# Mutating a nanobody against a Dyella nuclease domain-containing protein

The starting design is a 126-residue nanobody (VHH) modelled in complex with a nuclease domain-containing protein from Dyella. All structures here are computed, and every statement about binding rests on a prediction rather than a measurement.

Target sequence: MKRSTPIARTAMKRSSRPKMTPARKAAAGEDCTLNVAGVCNYNAETVILAHFRWLGDCGGSMKPTDLQAAYGCSECNRWTDSPTPAERNATYESDRNFYALRAMVRTQLRMVAKGIIQVKGVAA

Starting nanobody sequence: QVQLQESGGGLVAAGGSLRLSCAASGNTISTYAMGWYRQAPGKERELVASINTGGSTYYADSVKGRFTISRDNAKNTVYLAMASLKPEDTAVYYCAAQFDIGGGGPVLPERFIDYWGQGTQVTVSS

Co-folded model of the target and the binder:
Amino acid sequence: MKRSTPIARTAMKRSSRPKMTPARKAAAGEDCTLNVAGVCNYNAETVILAHFRWLGDCGGSMKPTDLQAAYGCSECNRWTDSPTPAERNATYESDRNFYALRAMVRTQLRMVAKGIIQVKGVAA
Amino acid sequence: QVQLQESGGGLVAAGGSLRLSCAASGNTISTYAMGWYRQAPGKERELVASINTGGSTYYADSVKGRFTISRDNAKNTVYLAMASLKPEDTAVYYCAAQFDIGGGGPVLPERFIDYWGQGTQVTVSS
């Protein structure tokens, strides 16, 4: 007796591309973790989970993960992504890396505290 | 957001002492490097003293031996004890906080300060 041919695959998701992950949704109301001096607007209403495309392998169609990201206000996000010519000074690249490193640490700690991420083998 | 509120400024005679306090609210300071900047009229703001989360301290050469920074994480407060005050110490003193990821020294560069207080005036009369 042959197995009956599936008429439809298992009730699979209609799209495999995420649109609004729990980490991205949880950005609402967070304080900015970038706090770029002279740039940060300190407005939690503008905070999103900003992804750092210059970190890791984001070539081609690849996207940074929600861990290569931080809760950033609209002005800090603009600064990391599209700095003005004046902002793109001699220390911009190293400053951006330092701000991003701090911001990722601050954001991941909040995600753990909110239960958005859990890592086996480390203290909760 | 961390809010920083300075107190303890005022007018003091040369050779006198003051103790500045910076009370933090909105978050604990236990993960923040803390410091005091000052700005005298017509001058750029300068770092006076700082203390990181590990307790390592920095002092500007102009205040070494006269000023002492300390922190009390339980009270969410940082202090600057100022002794042997001079007229050139006259300035607005600002509390500053930077999220401390560790591994850095105690110096607190202005461009990485996350939060500032509103400032407190210290005036040293001759």
């Amino acid at each position: 007796m042959k197995r009956s041919t599936p008429i439809a695959r298992t009730a699979m998701k209609r799209s495999s591309r995420p649109k609004m992950t729990p980490a991205r949704k949880a950005a609402a109301g967070e304080d900015c973790t970038l706090n770029v001096a002279g740039v940060c607007n300190y407005n939690a209403e503008t905070v999103i989970l900003a992804h750092f495309r210059w970190l890791g392998d984001c070539g081609g169609s690849m996207k940074p993960t929600d861990l290569q990201a931080a809760y950033g206000c609209s002005e800090c996000n603009r600064w990391t992504d599209s700095p003005t010519p004046a902002e793109r000074n001699a220390t911009y690249e190293s400053d951006r890396n330092f701000y991003a490193l701090r911001a990722m640490v601050r954001t991941q700690l909040r995600m753990v505290a909110k239960g958005i991420i859990q890592v086996k083998g480390v203290a909760a | 957001q961390v809010q920083l509120q300075e107190s303890g400024g005022g007018l003091v005679a040369a050779g006198g002492s003051l103790r500045l306090s910076c009370a933090a609210s909105g978050n604990t300071i236990s993960t923040y490097a803390m410091g005091w900047y000052r700005q005298a009229p017509g001058k750029e703001r300068e770092l006076v003293a700082s203390i990181n989360t590990g307790g390592s301290t920095y002092y500007a050469d102009s205040v070494k031996g006269r000023f002492t920074i300390s922190r009390d994480n339980a009270k969410n407060t940082v202090y600057l004890a100022m002794a042997s005050l001079k007229p050139e110490d006259t300035a607005v003193y600002y509390c500053a906080a930077q999220f401390d990821i560790g591994g850095g020294g105690p110096v607190l560069p202005e461009r990485f300060i996350d939060y500032w207080g509103q400032g407190t005036q210290v005036t040293v009369s001759s």

Residues are numbered sequentially along each chain, not by an antibody scheme. The nanobody meets a helical surface of the target, running from Asp95 to Arg106, and neighbouring loops bearing Asp31, Asn35 and Tyr42. Its CDR3 makes most of the contacts: Phe99, Ile101, Arg111 and Phe112 face the helical surface, Asp114 spans helix and loops, and Tyr115 lies against the target's Tyr42. The nanobody's Tyr32, in CDR1, and Gln1, in the framework, complete the interface.

Each variant is made from, and compared with, the best design so far, called the parent. All mutations are in the nanobody.

## 1. Arg111Gln

Arg111Gln is predicted to diminish binding sharply. In the parent, this CDR3 arginine lies against the target's Asp95 and forms a salt bridge with it, while its backbone hydrogen-bonds to the target's Tyr99. The variant has no reliable pose, so its contacts are unknown. Glutamine is shorter and uncharged, which suggests that the ion pair is an important anchor.

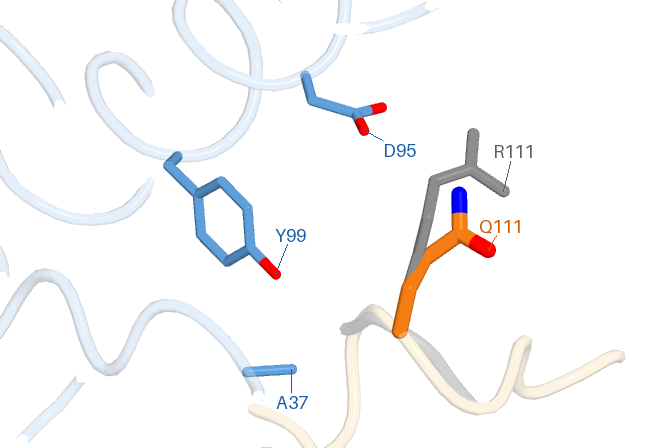
Arg111Gln overlaid on the parent's pose near the target's Ala37, Asp95 and Tyr99, with the old side chain gray, the new one orange and target residues blue. Here and below, any dashes link polar atoms that lie close in one sampled model; a bond that most other predictions lack is treated as absent in the text.

## 2. Phe112Leu and Tyr115Phe

Together, Phe112Leu and Tyr115Phe give a large predicted loss. The parent's Phe112 nestles among the target's Asp95, Phe98 and Tyr99, and its Tyr115 rests against the target's Tyr42. Leucine gives up an aromatic face at the first site, and phenylalanine a hydroxyl at the second. The complex is no longer modelled with confidence, and either mutation could be responsible.

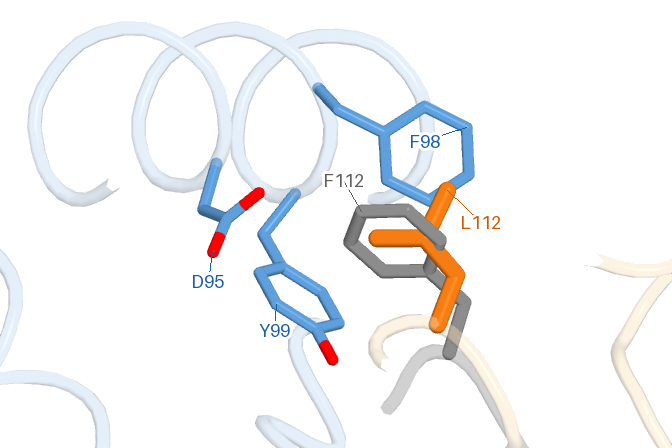
Phe112Leu beside the target's Asp95, Phe98 and Tyr99.

## 3. Ile101Val

The Ile101Val variant comes out far behind in the prediction. The parent's Ile101 fits against the target's Phe98, Leu101 and Arg102, and with valine no dependable binding mode emerges. Valine is also hydrophobic and branched but has one carbon fewer, so this patch probably requires the reach of the longer side chain.

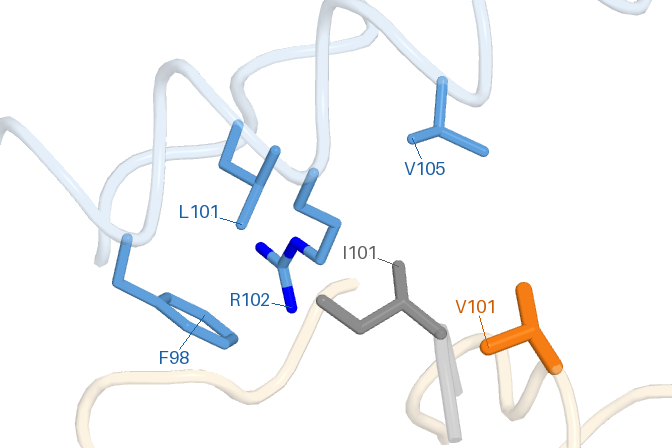
Ile101Val with the target's Phe98, Leu101, Arg102 and Val105.

## 4. Phe99Tyr and Phe112Tyr

Combining Phe99Tyr with Phe112Tyr is predicted to be strongly deleterious. In the parent, Phe99 covers the target's Val105 and Arg106, and Phe112 adjoins the target's aromatic pair, Phe98 and Tyr99. Each mutation adds a hydroxyl, which needs room and, if buried, a hydrogen-bond partner. One or both sites may fail to provide these, though the variant's pose is too uncertain to tell.

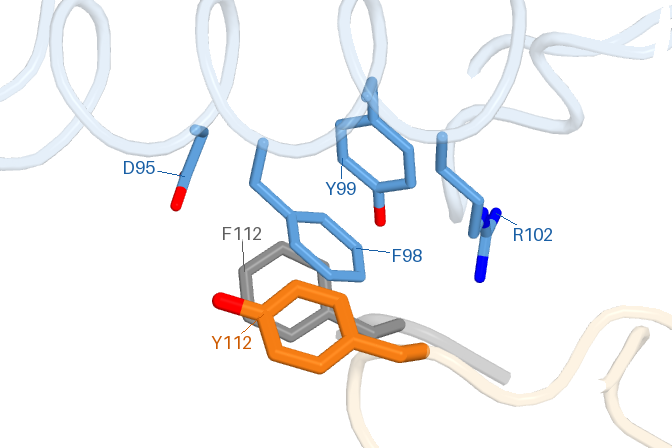
Phe112Tyr among the target's Asp95, Phe98, Tyr99 and Arg102.

## 5. Tyr32Lys and Phe99Met

With Tyr32Lys and Phe99Met, the nanobody is predicted to bind much more weakly. Both original residues engage the target's Arg106, Tyr32 by a hydrogen bond and Phe99 by packing. Lysine brings a positive charge near that arginine, and methionine replaces a rigid ring with a flexible chain. Either could explain why the model finds no convincing placement.

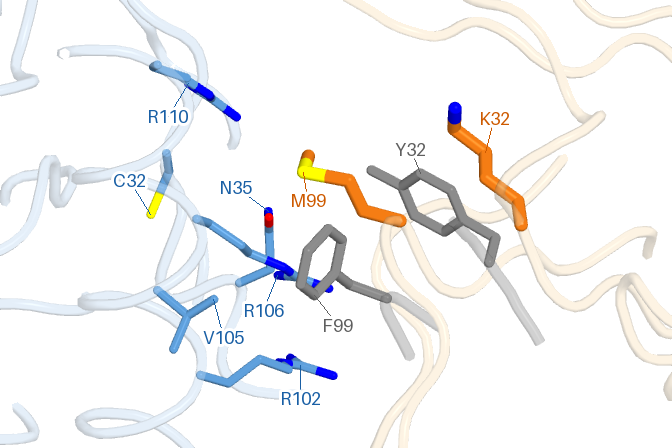
Phe99Met and Tyr32Lys near the target's Asn35, Arg102, Val105, Arg106 and Arg110.

## 6. Phe99Thr

Phe99Thr alone produces a large predicted loss, and the docking becomes uncertain. Threonine is small and partly polar, and probably cannot cover the target's Val105 and Arg106 as the phenyl ring does. This single mutation shows that the prediction is sensitive to the nanobody's position 99 in its own right.

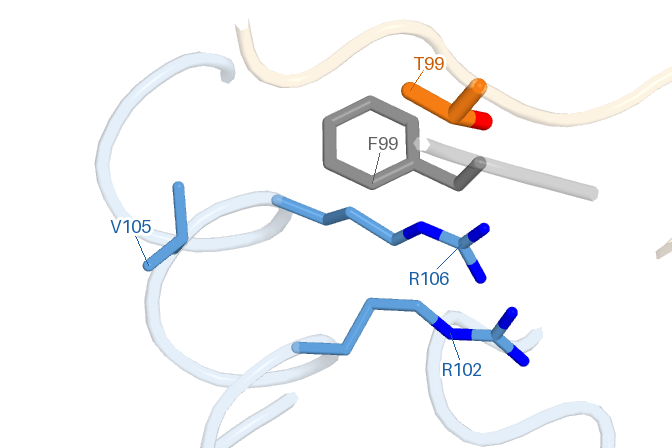
Phe99Thr facing the target's Arg102, Val105 and Arg106.

## 7. Ile101Leu and Pro109Lys

The pair Ile101Leu and Pro109Lys is predicted to be neutral. The new leucine keeps the isoleucine's contacts with the target's Phe98, Leu101 and Arg102, and also reaches its Val105. The nanobody's position 109, also in CDR3, makes no consistent contact as either proline or lysine. Leucine matches isoleucine in size, which may be why it is tolerated here while valine is not. The added contact brings no net gain, and the parent is retained.

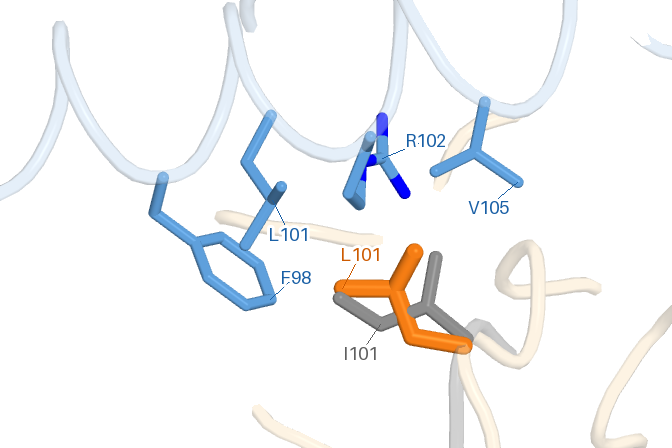
Ile101Leu against the target's Phe98, Leu101, Arg102 and Val105.

## 8. Asp100Arg and Ile101Pro

Asp100Arg with Ile101Pro is predicted to diminish binding severely, and no trustworthy pose remains. The parent's Asp100 has no lasting contact with the target, but arginine reverses its charge near an arginine-rich helical surface. Proline shortens the side chain that meets the target's Phe98 and Leu101 and also constrains the CDR3 backbone. The two effects cannot be separated.

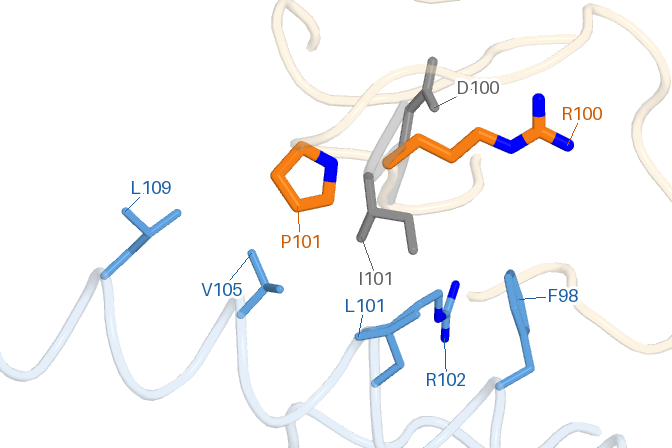
Ile101Pro and Asp100Arg overlaid on the parent's pose, with the target's Phe98, Leu101, Arg102, Val105 and Leu109.

## 9. Phe99Trp

The Phe99Trp variant comes out behind in the prediction. Tryptophan still touches the target's Arg106 but exchanges contact with Val105 for Leu109, farther along the helix. The nanobody's Ile101 also loses contact with the target's Leu101. The larger ring appears to sit differently and disturb nearby packing, so aromatic character alone does not seem sufficient.

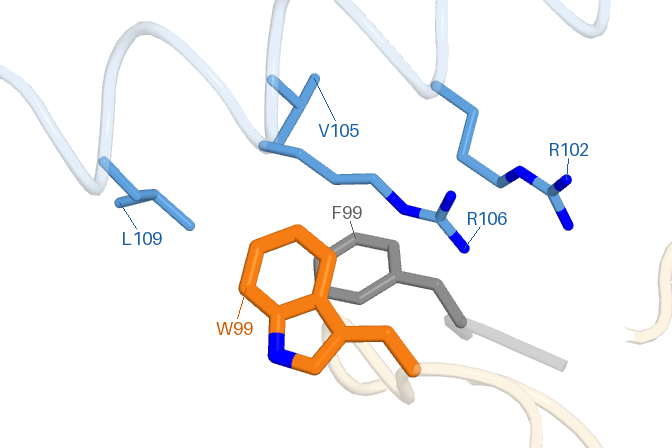
Phe99Trp alongside the target's Arg102, Val105, Arg106 and Leu109.

## 10. Phe99Ala and Phe112Leu

A large predicted loss follows from Phe99Ala and Phe112Leu together. These mutations remove both phenyl rings that meet the helical surface, one at the target's Val105 and Arg106, the other at its Asp95, Phe98 and Tyr99. The variant cannot be placed reliably. Given the threonine result, alanine at position 99 might suffice to explain this, so the cost of Phe112Leu remains unresolved.

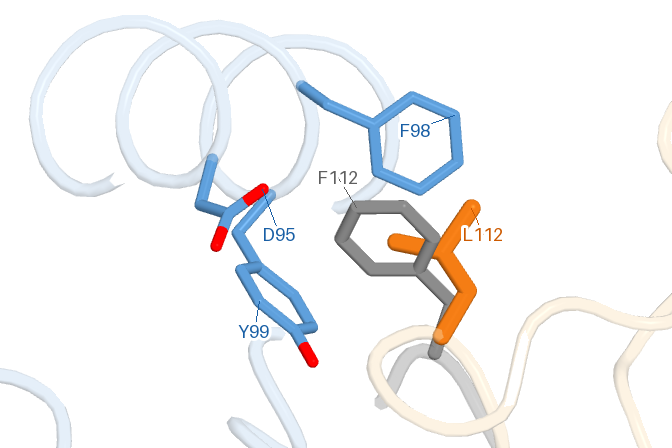
Phe112Leu next to the target's Asp95, Phe98 and Tyr99.

## 11. Gln98Ala and Ile113Val

Gln98Ala with Ile113Val is predicted to boost binding. Both CDR3 positions are peripheral to the interface. The nanobody's residue 98 only grazes the target's Arg102 before and after, while residue 113 brushes the target's Asn35 and, as valine, its Tyr42 too. These faint contacts do not explain the gain. Smaller side chains may let the loop settle better, but neither mutation can be credited alone. Both are carried forward in the new parent.

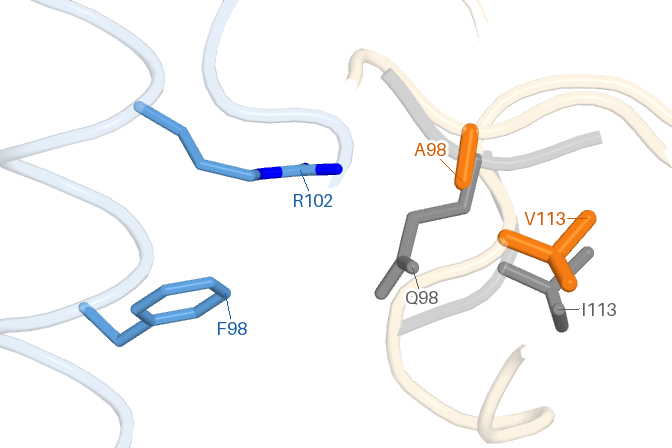
Ile113Val and Gln98Ala with the target's Phe98 and Arg102.

## 12. Tyr32Arg and Val113Ser

Tyr32Arg plus Val113Ser is predicted to be highly deleterious, with no well-defined complex. Arginine replaces the tyrosine that hydrogen-bonds to the target's Arg106 and may repel that residue, as lysine might in variant 5. Serine puts a polar group in place of a valine that lightly touches the target's Asn35 and Tyr42 and may help support CDR3. Either change could account for the result.

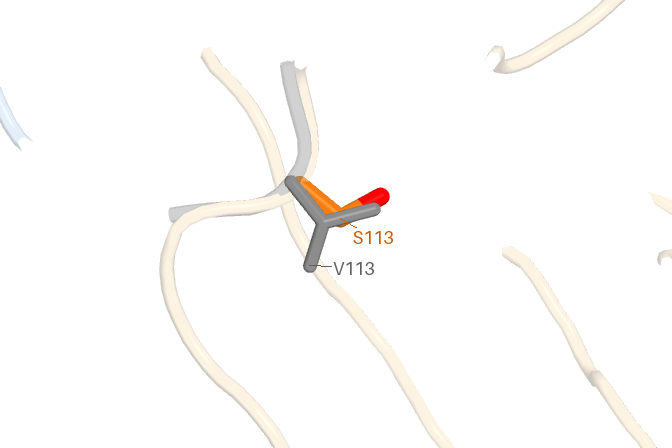
Val113Ser overlaid on the parent's pose, with no target residue close enough to be drawn.

## 13. Phe99His

With Phe99His, the nanobody is predicted to bind far more weakly, and its position on the target is uncertain. Histidine retains a flat ring, but one smaller and more polar than phenylalanine's. Taken with threonine and tryptophan, this suggests that the surface at the target's Val105 and Arg106 selects for both size and nonpolar character.

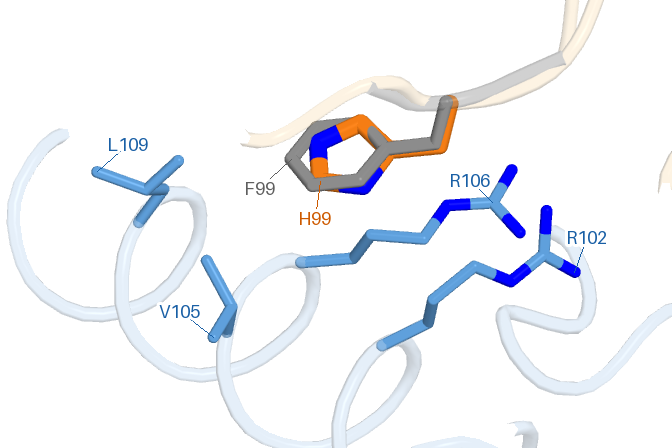
Phe99His overlaid on the parent's pose near the target's Arg102, Val105, Arg106 and Leu109.

## 14. Phe99Trp and Asp114Trp

The variant carrying Phe99Trp and Asp114Trp falls far behind in the prediction and lacks a credible pose. The parent's Asp114 forms salt bridges with the target's Arg102 and Arg106, touches its Asn35 and makes a backbone hydrogen bond to its Tyr42. Tryptophan removes that charge and adds considerable bulk. Phe99Trp alone gave a milder loss on the earlier parent, so Asp114Trp probably adds to the damage.

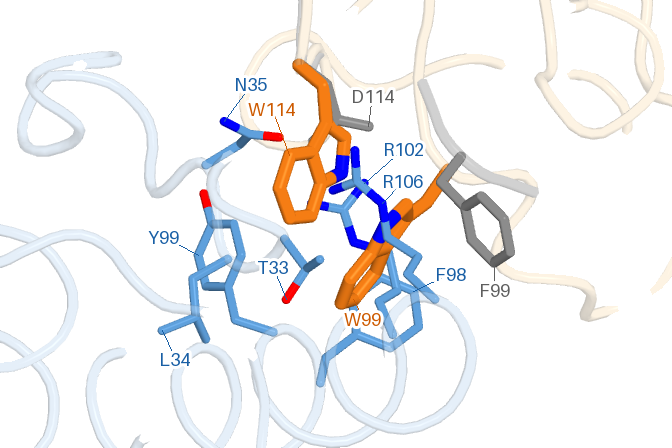
Asp114Trp and Phe99Trp overlaid on the parent's pose, with target residues including Asn35, Phe98, Arg102 and Arg106.

## 15. Ala98Gln and Phe99Gln

Ala98Gln and Phe99Gln together yield a large predicted loss. The restored Gln98 makes only glancing contact with the target's Phe98, Arg102 and Arg106. The new Gln99 still touches the target's Arg106 but leaves its Val105, and the nanobody's Ile101 parts from the target's Leu101. Thinner hydrophobic packing is a plausible cause, although the variant also undoes part of the favorable pair from variant 11.

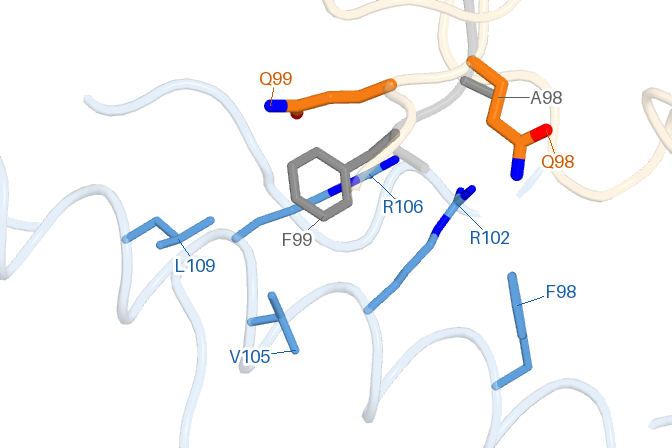
Phe99Gln and Ala98Gln near the target's Phe98, Arg102, Val105, Arg106 and Leu109.

## 16. Asp114Glu

Asp114Glu is predicted to be beneficial. Glutamate keeps the salt bridge with the target's Arg106, the backbone hydrogen bond to its Tyr42 and the contact with its Asn35, to which it now also hydrogen-bonds. The salt bridge with the target's Arg102 gives way to packing. Elsewhere, the nanobody's Phe99 gains contact with that arginine, and its Tyr115 gains a hydrogen bond to the target's Asn35. The extra methylene apparently positions the same charge better between helix and loop. This variant becomes the parent.

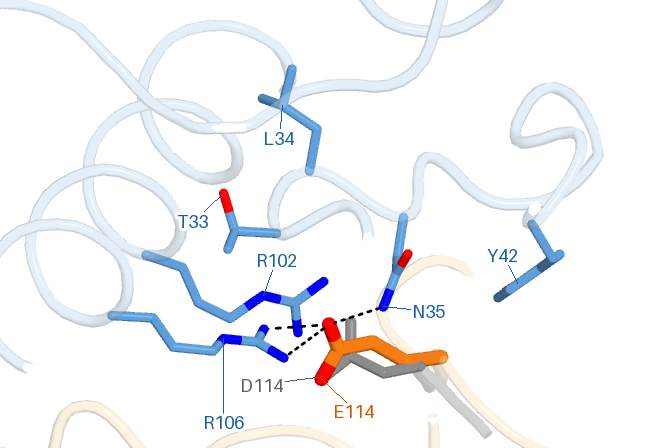
Asp114Glu among the target's Thr33, Leu34, Asn35, Tyr42, Arg102 and Arg106.

## 17. Tyr115Thr

Tyr115Thr is predicted to diminish binding greatly. The parent's Tyr115 lies against the target's Tyr42 and hydrogen-bonds to its Asn35, whereas the variant has no pose firm enough to interpret. Threonine retains a hydroxyl but lacks the ring and its reach, so it probably cannot serve both partners.

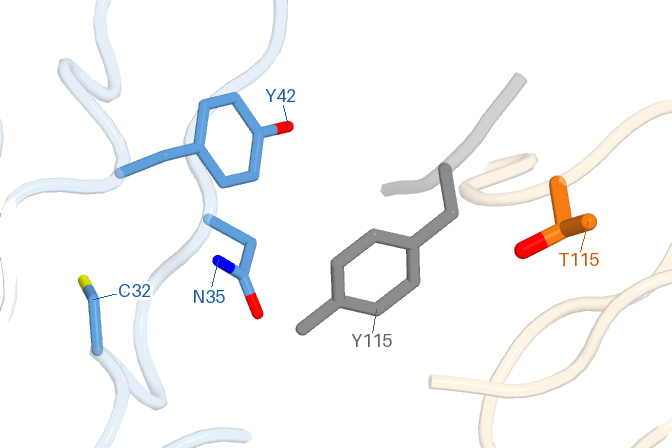
Tyr115Thr near the target's Cys32, Asn35 and Tyr42.

## The final design

The best design is variant 16, which carries Gln98Ala, Ile113Val and Asp114Glu. Its interface is modelled with confidence, and it is predicted to bind much more tightly than the starting design.

Final nanobody sequence: QVQLQESGGGLVAAGGSLRLSCAASGNTISTYAMGWYRQAPGKERELVASINTGGSTYYADSVKGRFTISRDNAKNTVYLAMASLKPEDTAVYYCAAAFDIGGGGPVLPERFVEYWGQGTQVTVSS

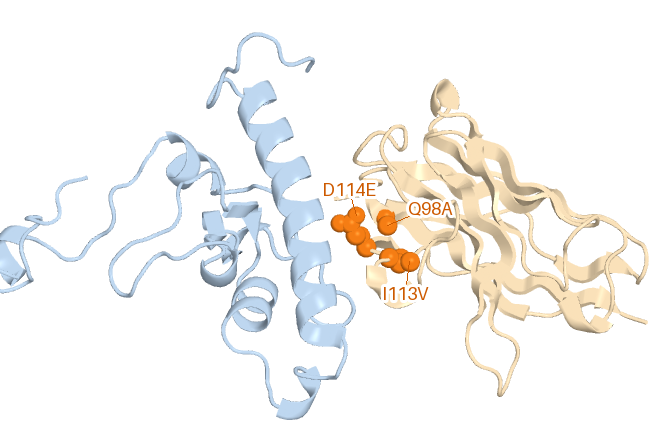
The final complex, with the target pale blue, the nanobody pale orange and the side chains that differ from the start as orange spheres.

## What the target wants from a binder

On the helical surface, the predictions favor closely fitted hydrophobic side chains. Phenylalanine at the nanobody's position 99, which finally lies against the target's Arg102 and Arg106, fares better than threonine, histidine or tryptophan. Position 101 suits isoleucine, and apparently leucine, against the target's Phe98 and Leu101. The nanobody's Phe112 and Tyr32 are prudent to keep, although neither is mutated alone.

The predictions also favor complementary charges: arginine at position 111 for the target's Asp95, and an acid at position 114 for its Arg106, with glutamate preferred to aspartate. Against the target's loop residues Asn35 and Tyr42, they favor tyrosine at position 115. Alanine at the nanobody's position 98 and valine at 113 are supported as a pair.

The changes to avoid, as modelled, are shortening the side chains at 101 or 115, altering the size or polarity of the ring at 99, and removing the charge at 111. Losing the acid at 114 or adding positive charge near the target's arginines also looks unfavorable, though that evidence comes only from paired mutations.